# Reading a minibinder interface, swap by swap

The target is a DUF4286 family protein from Odoribacteraceae: MRIIYNTSFIIDEDIETAWIGFIRKNYISVLQTNRLCEDIIFTKVSIDQPEGKTYSLQLVFNSEEQQNHFLDEWLPDIEKKIIQIFSNRYLCFSSILTEI

The starting minibinder has 93 residues: SSEGLRIIESMFSEAGFDLEEVRKDFNSLSEEQKKELEELAIKYQKELEKIPKSNVEVEFRVSAQFKKKPPFARLKFLLTLLYVNQLAARASR

Predicted starting complex, target first:
Amino acid sequence: MRIIYNTSFIIDEDIETAWIGFIRKNYISVLQTNRLCEDIIFTKVSIDQPEGKTYSLQLVFNSEEQQNHFLDEWLPDIEKKIIQIFSNRYLCFSSILTEI
Amino acid sequence: SSEGLRIIESMFSEAGFDLEEVRKDFNSLSEEQKKELEELAIKYQKELEKIPKSNVEVEFRVSAQFKKKPPFARLKFLLTLLYVNQLAARASR
């Protein structure tokens, strides 16, 4: 059973390069180094909207237990670091997609 | 209420948002801002109808990061993010 934790970000245009570098170093690399998920898909989303830039980060898990471990034990510290650096320069929204 | 507002309420309700809060924020907007959101909602719904349905259940979780924005920005970003999440879910197939 595959579960996807999808987070969509809208970020200010002038922080885009710094944002991508930070996510790769402090979110994606942490997931990879600690083997927290099965796959990571990080994409820029092309949408017709006037404010900011939109990105999607999709995390693939094989079980609810694997996903909950990440969400409970790792994500809070990652989010804290993002907020400390970028504060009100971004917004995010998360969803859980489950194969049926 | 209008077609755009019905779409906004439907999308937010399906995503599990409190419609009382959504309506409060929407009603606080200028008429120009309301029209912009309604037009955007209609556009997004039409675009989503063009894309094949997927065999996935979607459960939404709202982060706490939205509270710093004015009502118009919150509603516009949420509406856009709901749309983007649907696009991303379908791209992952």

The site lies mostly on the target's beta strands. The binder's first strand and its flanking residues pair, backbone to backbone, with target Ser94, Ile96, Thr98 and Ile100. Its fourth helix lies across the sheet, meeting hydrophobic target residues such as Ile10, Leu91 and Phe93, along with polar Asn6, Ser8 and Ser95.

The structures here are computed, so every effect on binding is a prediction rather than a measurement. Each variant is built on, and compared with, the best design so far, called the parent sequence.

## 1. Phenylalanine 17 to isoleucine, alanine 89 to arginine

Binder Phe17 reaches from a loop to target Phe93, while Ala89, in the fourth helix, rests against target Leu97. What these swaps produce is weaker predicted binding, and neither is kept.

The variant cannot be placed reliably on the target, so its contacts are unknown. A long, charged arginine may suit Leu97 poorly, but losing the aromatic ring at position 17 could also matter.

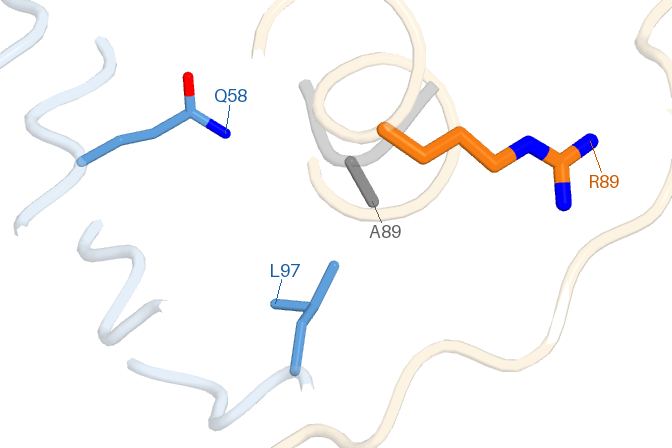
Alanine 89 to arginine, overlaid on the parent's pose near target Gln58 and Leu97, with the old side chain gray, the new one orange and target residues blue. Only one of the repeated predictions is pictured each time, with dashes for its possible hydrogen bonds; some don't hold up in repeat predictions, and the text doesn't count them.

## 2. Glutamate 57 to tyrosine, lysine 69 to tryptophan

In the binder's strand, Glu57 pairs its backbone with that of target Thr98, and loop residue Lys69 leans on target Leu91. All told, this variant is predicted to bind more weakly, so the parent sequence stands.

No dependable bound structure emerges. Both swaps trade a flexible, charged side chain for a bulky aromatic, and either might be hard to accommodate.

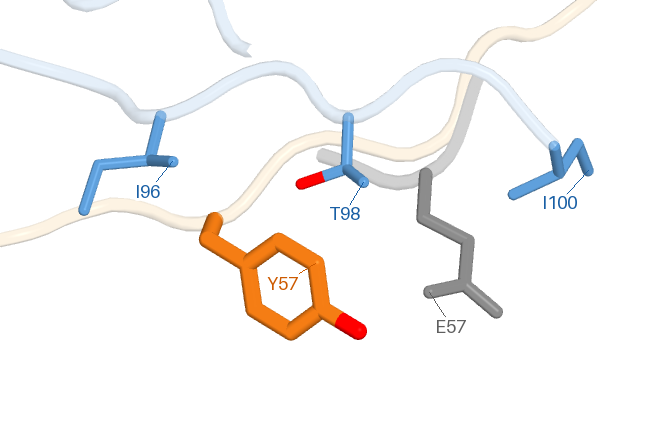
Glutamate 57 to tyrosine, overlaid on the parent's pose beside target Ile96, Thr98 and Ile100.

## 3. Phenylalanine 17 to tyrosine, phenylalanine 60 to proline

Both binder phenylalanines touch target Phe93, and Phe60, at the end of the strand, also meets target Ser95. The binder bearing these swaps is predicted to stick better than its parent, and both carry forward.

Tyr17 and Pro60 each stay against Phe93. Binder Ala15, Lys76 and Leu81 gain contacts with target Phe93, Pro50 and Phe9, respectively, while binder Val62 leaves Phe93 and Tyr83 leaves target Ile47. The smaller, rigid proline may let the interface settle differently, though neither swap can be credited alone.

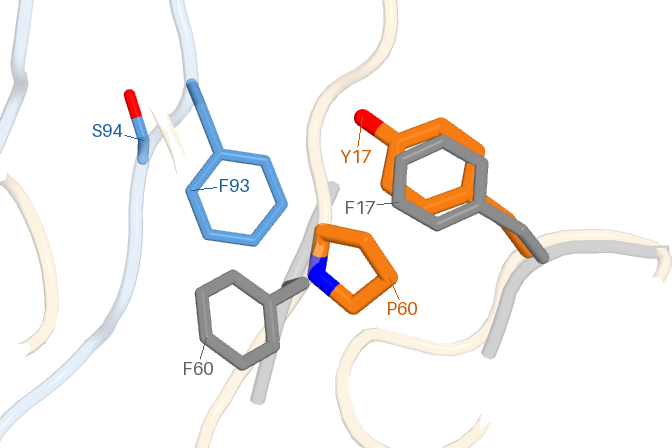
Phenylalanine 60 to proline and phenylalanine 17 to tyrosine near target Phe93 and Ser94, with the old binder overlaid on the new pose.

## 4. Arginine 61 to lysine, valine 84 to methionine

The binder's loop residue Arg61 forms a salt bridge with target Glu79 and touches Ser94. On the fourth helix, Val84 nestles among target Ser8, Val45, Ile47 and Thr54. What this pair produces is far weaker predicted binding, and it is dropped.

The bound arrangement is uncertain. Methionine may be too long for valine's niche, and lysine, although still positive, lacks arginine's broad hydrogen-bonding tip.

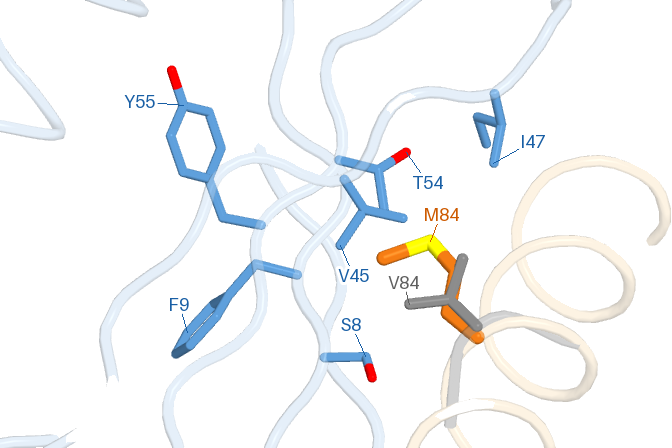
Valine 84 to methionine, overlaid on the parent's pose among target Ser8, Val45, Ile47 and Thr54.

## 5. Glutamine 65 to leucine, phenylalanine 66 to leucine

In a binder loop, Gln65 touches target Asn88 and hydrogen-bonds to the backbone of target Tyr90, while Phe66 lies against target Leu91. All told, the double leucine variant is expected to bind more weakly and is set aside.

Both leucines only graze the target. Binder Ser63 gains backbone pairing with target Cys92 and Val62 returns to target Phe93, but the contacts that Ala15, Lys76 and Leu81 gained in variant 3 disappear. The leucines seem to fit this edge more loosely.

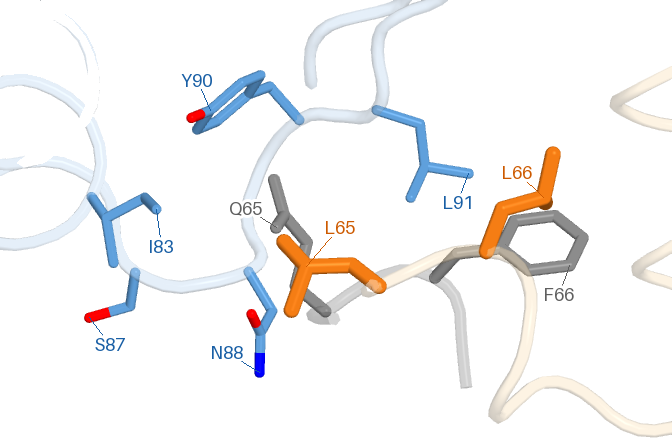
Glutamine 65 and phenylalanine 66 to leucine, near target Asn88, Tyr90 and Leu91.

## 6. Lysine 69 to glutamine, leucine 81 to phenylalanine

Binder Lys69 now just brushes target Asp12 and Asn88, whereas Leu81, in the fourth helix, presses into target Ser8, Phe9, Ile10, Leu91 and Cys92. The binder bearing these swaps is predicted to stick far worse than the parent sequence, which stays.

There is no trustworthy pose to inspect. Given how enclosed Leu81 is, crowding by the larger ring is a plausible cause, although the glutamine may contribute.

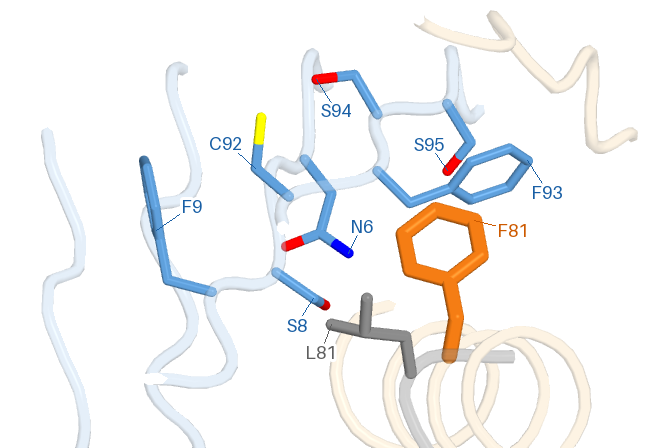
Leucine 81 to phenylalanine, with target Ser8, Phe9, Cys92 and Phe93.

## 7. Serine 92 to valine

Ser92, in the binder's tail, makes only glancing contact with target Ile4, Gln58 and Leu97. What this swap produces is much tighter predicted binding, and Val92 joins the parent sequence.

The valine settles against Ile4. Binder Val56 also gains contact with target Thr98, and the Leu81 backbone hydrogen-bonds to target Ser8, while Lys76 leaves target Pro50. The likely benefit is that a small hydrophobic side chain covers Ile4 better than a polar hydroxyl can.

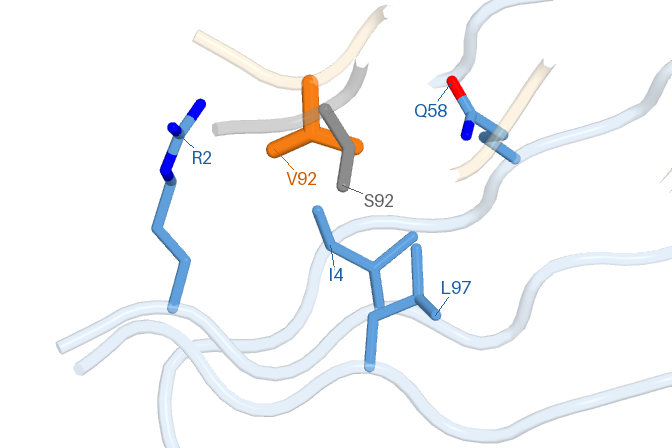
Serine 92 to valine, with target Arg2, Ile4, Gln58 and Leu97.

## 8. Lysine 76 to methionine

Early in the binder's fourth helix, Lys76 sits just within reach of target Glu51. All told, the methionine variant is computed to bind far more weakly, so lysine stays.

Met76 lies against target Gln49, Pro50 and Glu51, and new contacts form around target Ile47. However, binder Ala15 and Tyr17 leave target Phe93, and binder Lys43 loses its salt bridge with target Asp48. A positive charge may be worth more beside this acidic loop than extra packing.

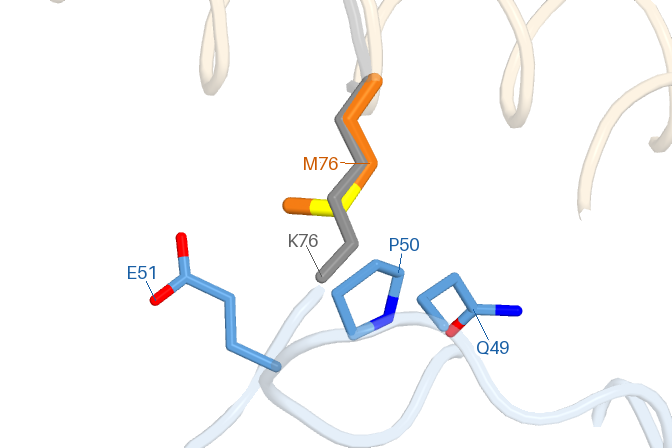
Lysine 76 to methionine near target Gln49, Pro50 and Glu51, with the old binder overlaid on the new pose.

## 9. Glutamate 59 to aspartate

The binder's strand residue Glu59 pairs with target Ile96 through the backbone. The binder bearing aspartate is predicted to stick worse than its parent and is not kept.

Asp59 preserves both the pairing and the charge, while a hydrogen bond from binder Thr80 to target Gln49 disappears. The local contacts do not explain the decline.

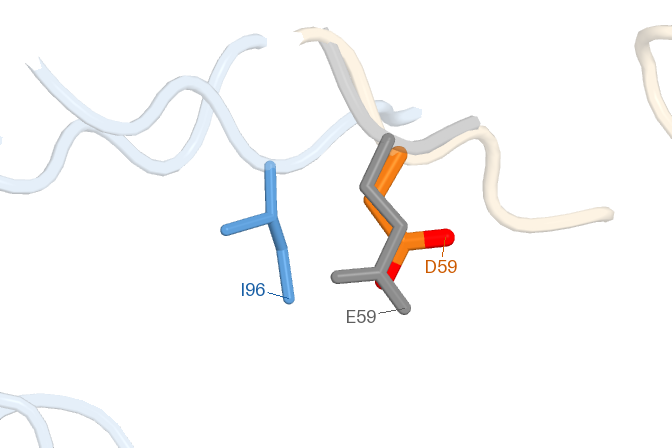
Glutamate 59 to aspartate, opposite target Ile96.

## 10. Leucine 81 to proline, valine 84 to methionine

These binder residues share a helix face, with Leu81 covering target Ser8 through Ile10, Leu91 and Cys92, and Val84 meeting target Ser8, Val45 and Thr54. What the swaps produce is much weaker predicted binding, leaving the parent sequence unchanged.

No convincing complex emerges. Proline lacks the backbone hydrogen that a helix relies on, so it may distort this one. Met84 also appeared in variant 4 and may share the blame.

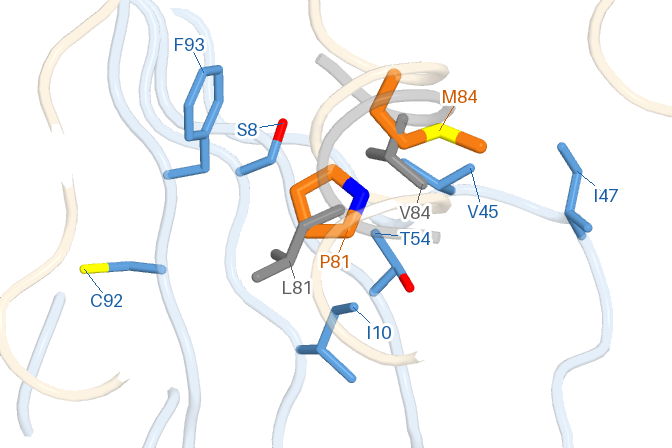
Leucine 81 to proline and valine 84 to methionine, with target Ser8, Ile10, Val45 and Thr54.

## 11. Glutamate 59 to isoleucine, alanine 89 to tyrosine

Binder Glu59 pairs with the backbone of target Ile96, and binder Ala89 tucks against target Leu97. All told, this variant is expected to bind far more weakly, and both swaps are dropped.

Ile59 keeps the pairing, but Tyr89 finds no lasting contact. Binder Val56 and Thr80 lose packing, and the Leu81 backbone loses its bond to target Ser8. Tyrosine may be too large for alanine's place, though position 59 is also sensitive to change.

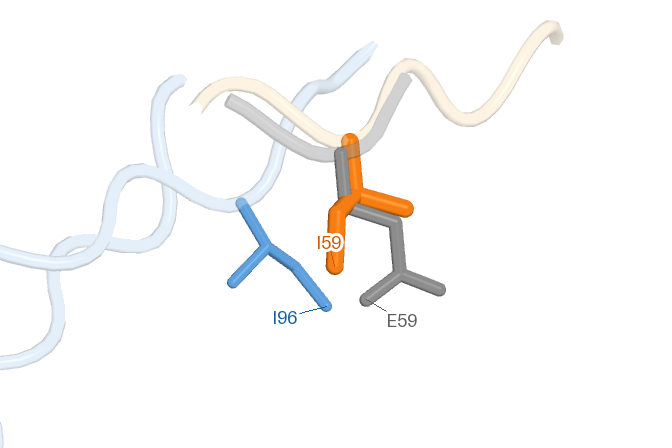
Glutamate 59 to isoleucine, opposite target Ile96.

## 12. Alanine 15 to glycine, lysine 76 to arginine

Ala15, in the binder's first helix, touches target Phe93, while binder Lys76 skims target Glu51. The binder bearing these swaps is predicted to stick better and becomes the parent sequence.

Arg76 lies along Glu51 and forms a salt bridge with it, whereas Gly15 scarcely reaches Phe93. Binder Gln65 gains a hydrogen bond to the backbone of target Cys92, though Thr80 releases target Gln49 and Asn85 loses its bond to target Ser8. The salt bridge is an appealing explanation that agrees with variant 8, but glycine's share cannot be separated.

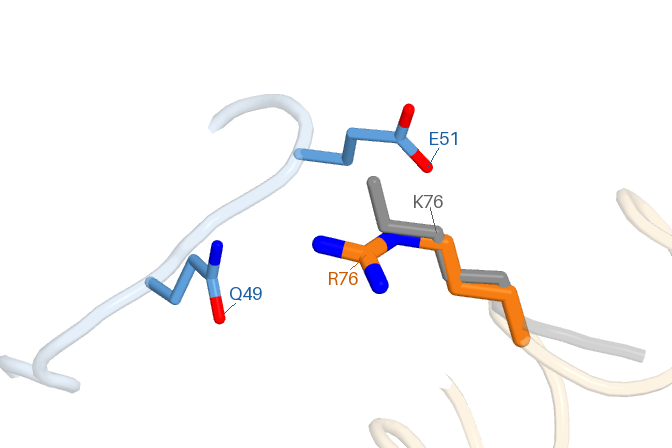
Lysine 76 to arginine, with target Gln49 and Glu51.

## 13. Leucine 81 to isoleucine, alanine 89 to lysine

Binder Leu81 now spans target Ser8 through Ile10 and Leu91 through Phe93, and Ala89 still meets target Leu97. What this pair produces is far weaker computed binding, so neither swap is kept.

The variant's position on the target is unresolved. Isoleucine branches closer to the backbone than leucine and may fit the same space poorly, while lysine would bring length and charge to a hydrophobic contact.

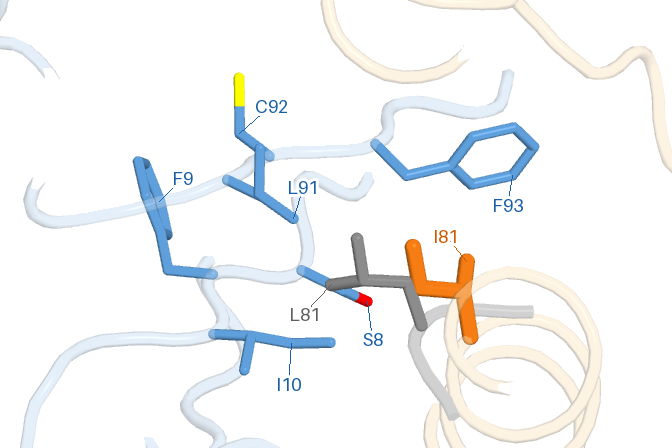
Leucine 81 to isoleucine, among target Ser8, Phe9, Ile10, Leu91, Cys92 and Phe93.

## 14. Glutamate 57 to aspartate, glutamate 59 to asparagine

These binder glutamates pair through their backbones with target Thr98 and Ile96, respectively. All told, the variant is predicted to bind far more weakly, and both glutamates remain.

The pairing survives, and Asp57 adds contact with target Ile100, but hydrogen bonds from binder Leu81 to target Ser8 and from binder Asn85 to the target's Asn6 backbone are lost. Aspartate and asparagine are generally poor strand formers, which may matter here, though that would not explain the isoleucine in variant 11.

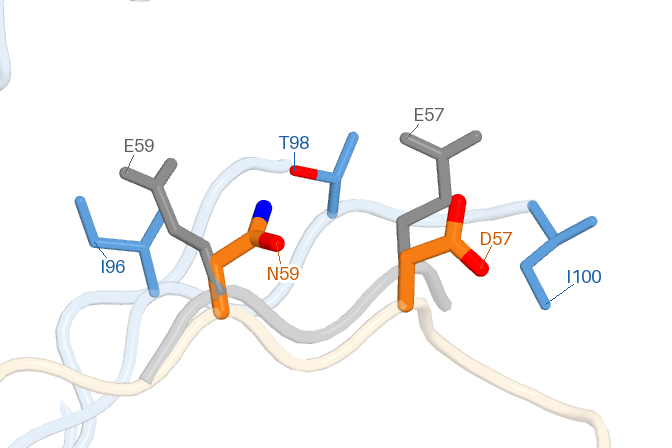
Glutamate 57 to aspartate and glutamate 59 to asparagine, beside target Ile96, Thr98 and Ile100.

## 15. Asparagine 85 to leucine

From the binder's fourth helix, Asn85 hydrogen-bonds to target Asn6 and Ser95 and to the backbones of Asn6 and Phe93, while also resting against Phe93. The binder bearing leucine is expected to stick far worse than its parent and is discarded.

Leu85 simply touches Ser95. Binder Pro60 regains target Phe93, but Val56 loses target Leu97, and Leu81 loses target Leu91 and its bond to Ser8. Leucine resembles asparagine in shape, so the missing amide and its hydrogen bonds are the likely cause.

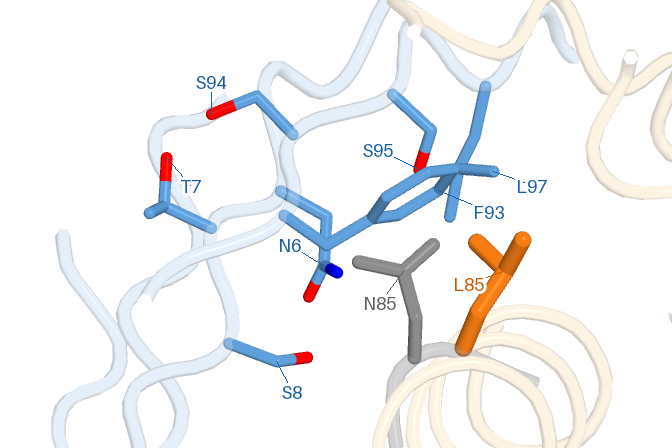
Asparagine 85 to leucine, with target Asn6, Ser8, Phe93 and Ser95.

## 16. Glutamine 65 to asparagine, tyrosine 83 to phenylalanine

Binder Gln65 hydrogen-bonds to the backbones of target Tyr90 and Cys92 and touches Leu91. Tyr83, on the fourth helix, leans on target Ile47. What these swaps produce is essentially unaltered predicted binding, and the parent sequence is retained.

Phe83 keeps the Ile47 contact, suggesting that the ring is sufficient. The shorter Asn65 has no stable hold on the target, so either glutamine's bonds add little or the swaps offset each other.

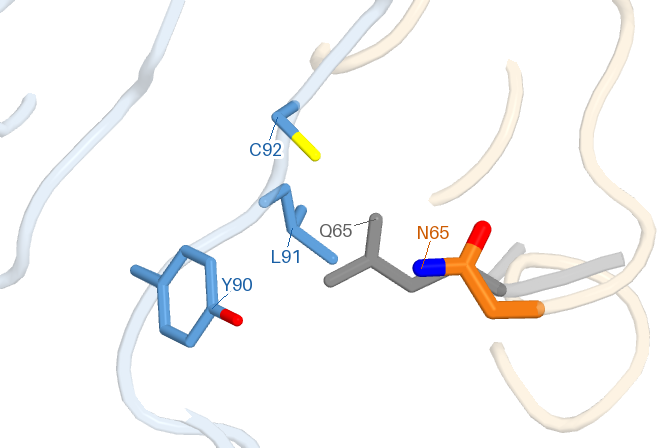
Glutamine 65 to asparagine, near target Tyr90, Leu91 and Cys92.

## 17. Leucine 82 to tyrosine, asparagine 85 to threonine

On the binder's fourth helix, Leu82 rests on target Phe93, and Asn85 bonds with target Asn6, Phe93 and Ser95. All told, this variant is computed to bind far more weakly and is not carried forward.

Tyr82 makes no consistent contact, and Thr85 only grazes asparagine's former partners. New contacts from binder Phe66 and Arg76 come with losses at Gln65 and Leu81. Threonine is polar but probably too short to replace the amide, and the bulkier tyrosine may add to the cost.

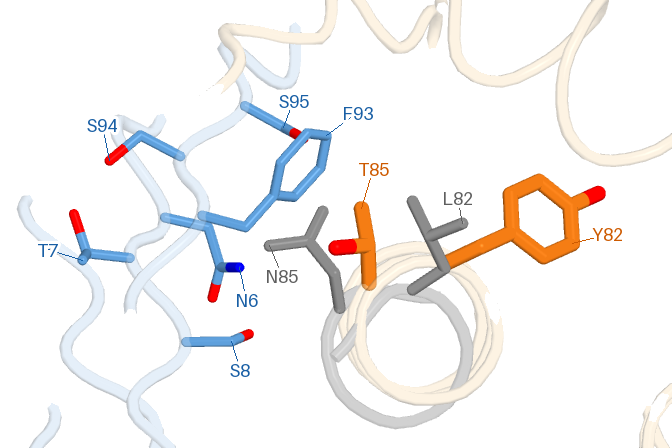
Asparagine 85 to threonine and leucine 82 to tyrosine, with target Asn6, Ser8, Phe93 and Ser95.

## What this target wants from a binder

The best design overall is variant 12, which carries Gly15, Tyr17, Pro60, Arg76 and Val92 and is predicted to bind far better than the start, with a confidently modelled interface.

Its sequence is: SSEGLRIIESMFSEGGYDLEEVRKDFNSLSEEQKKELEELAIKYQKELEKIPKSNVEVEPRVSAQFKKKPPFARLRFLLTLLYVNQLAARAVR

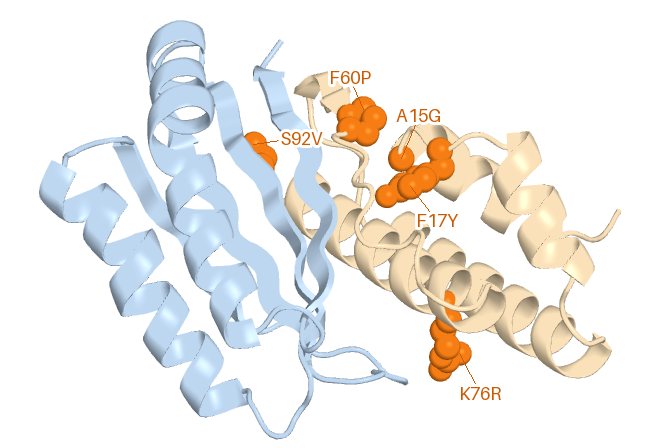
The whole final complex, with the target pale blue, the binder pale orange and side chains that differ from the start as orange spheres.

The predictions favor a binder that pairs a strand with the target's last strand and lays a closely fitted helix across the sheet. On that helix, they favor leucine at 81, compact valine and alanine at 84 and 89, and an asparagine amide at 85 to bond with target Asn6, Phe93 and Ser95. Binder Tyr17 and Leu82 help cover target Phe93. At the edges, the preference is for a positive side chain at 76 beside target Glu51, a small hydrophobic one at 92 against target Ile4, and glutamates at strand positions 57 and 59.

The evidence is cleanest at binder positions 59, 76, 85 and 92, each of which was changed alone. There, the predictions argue against shortening Glu59, removing the charge at 76, giving up the amide at 85 or returning to serine at 92. The paired swaps suggest, less firmly, avoiding extra bulk at 82, 84 and 89, and a ring, an early branch or a proline at 81.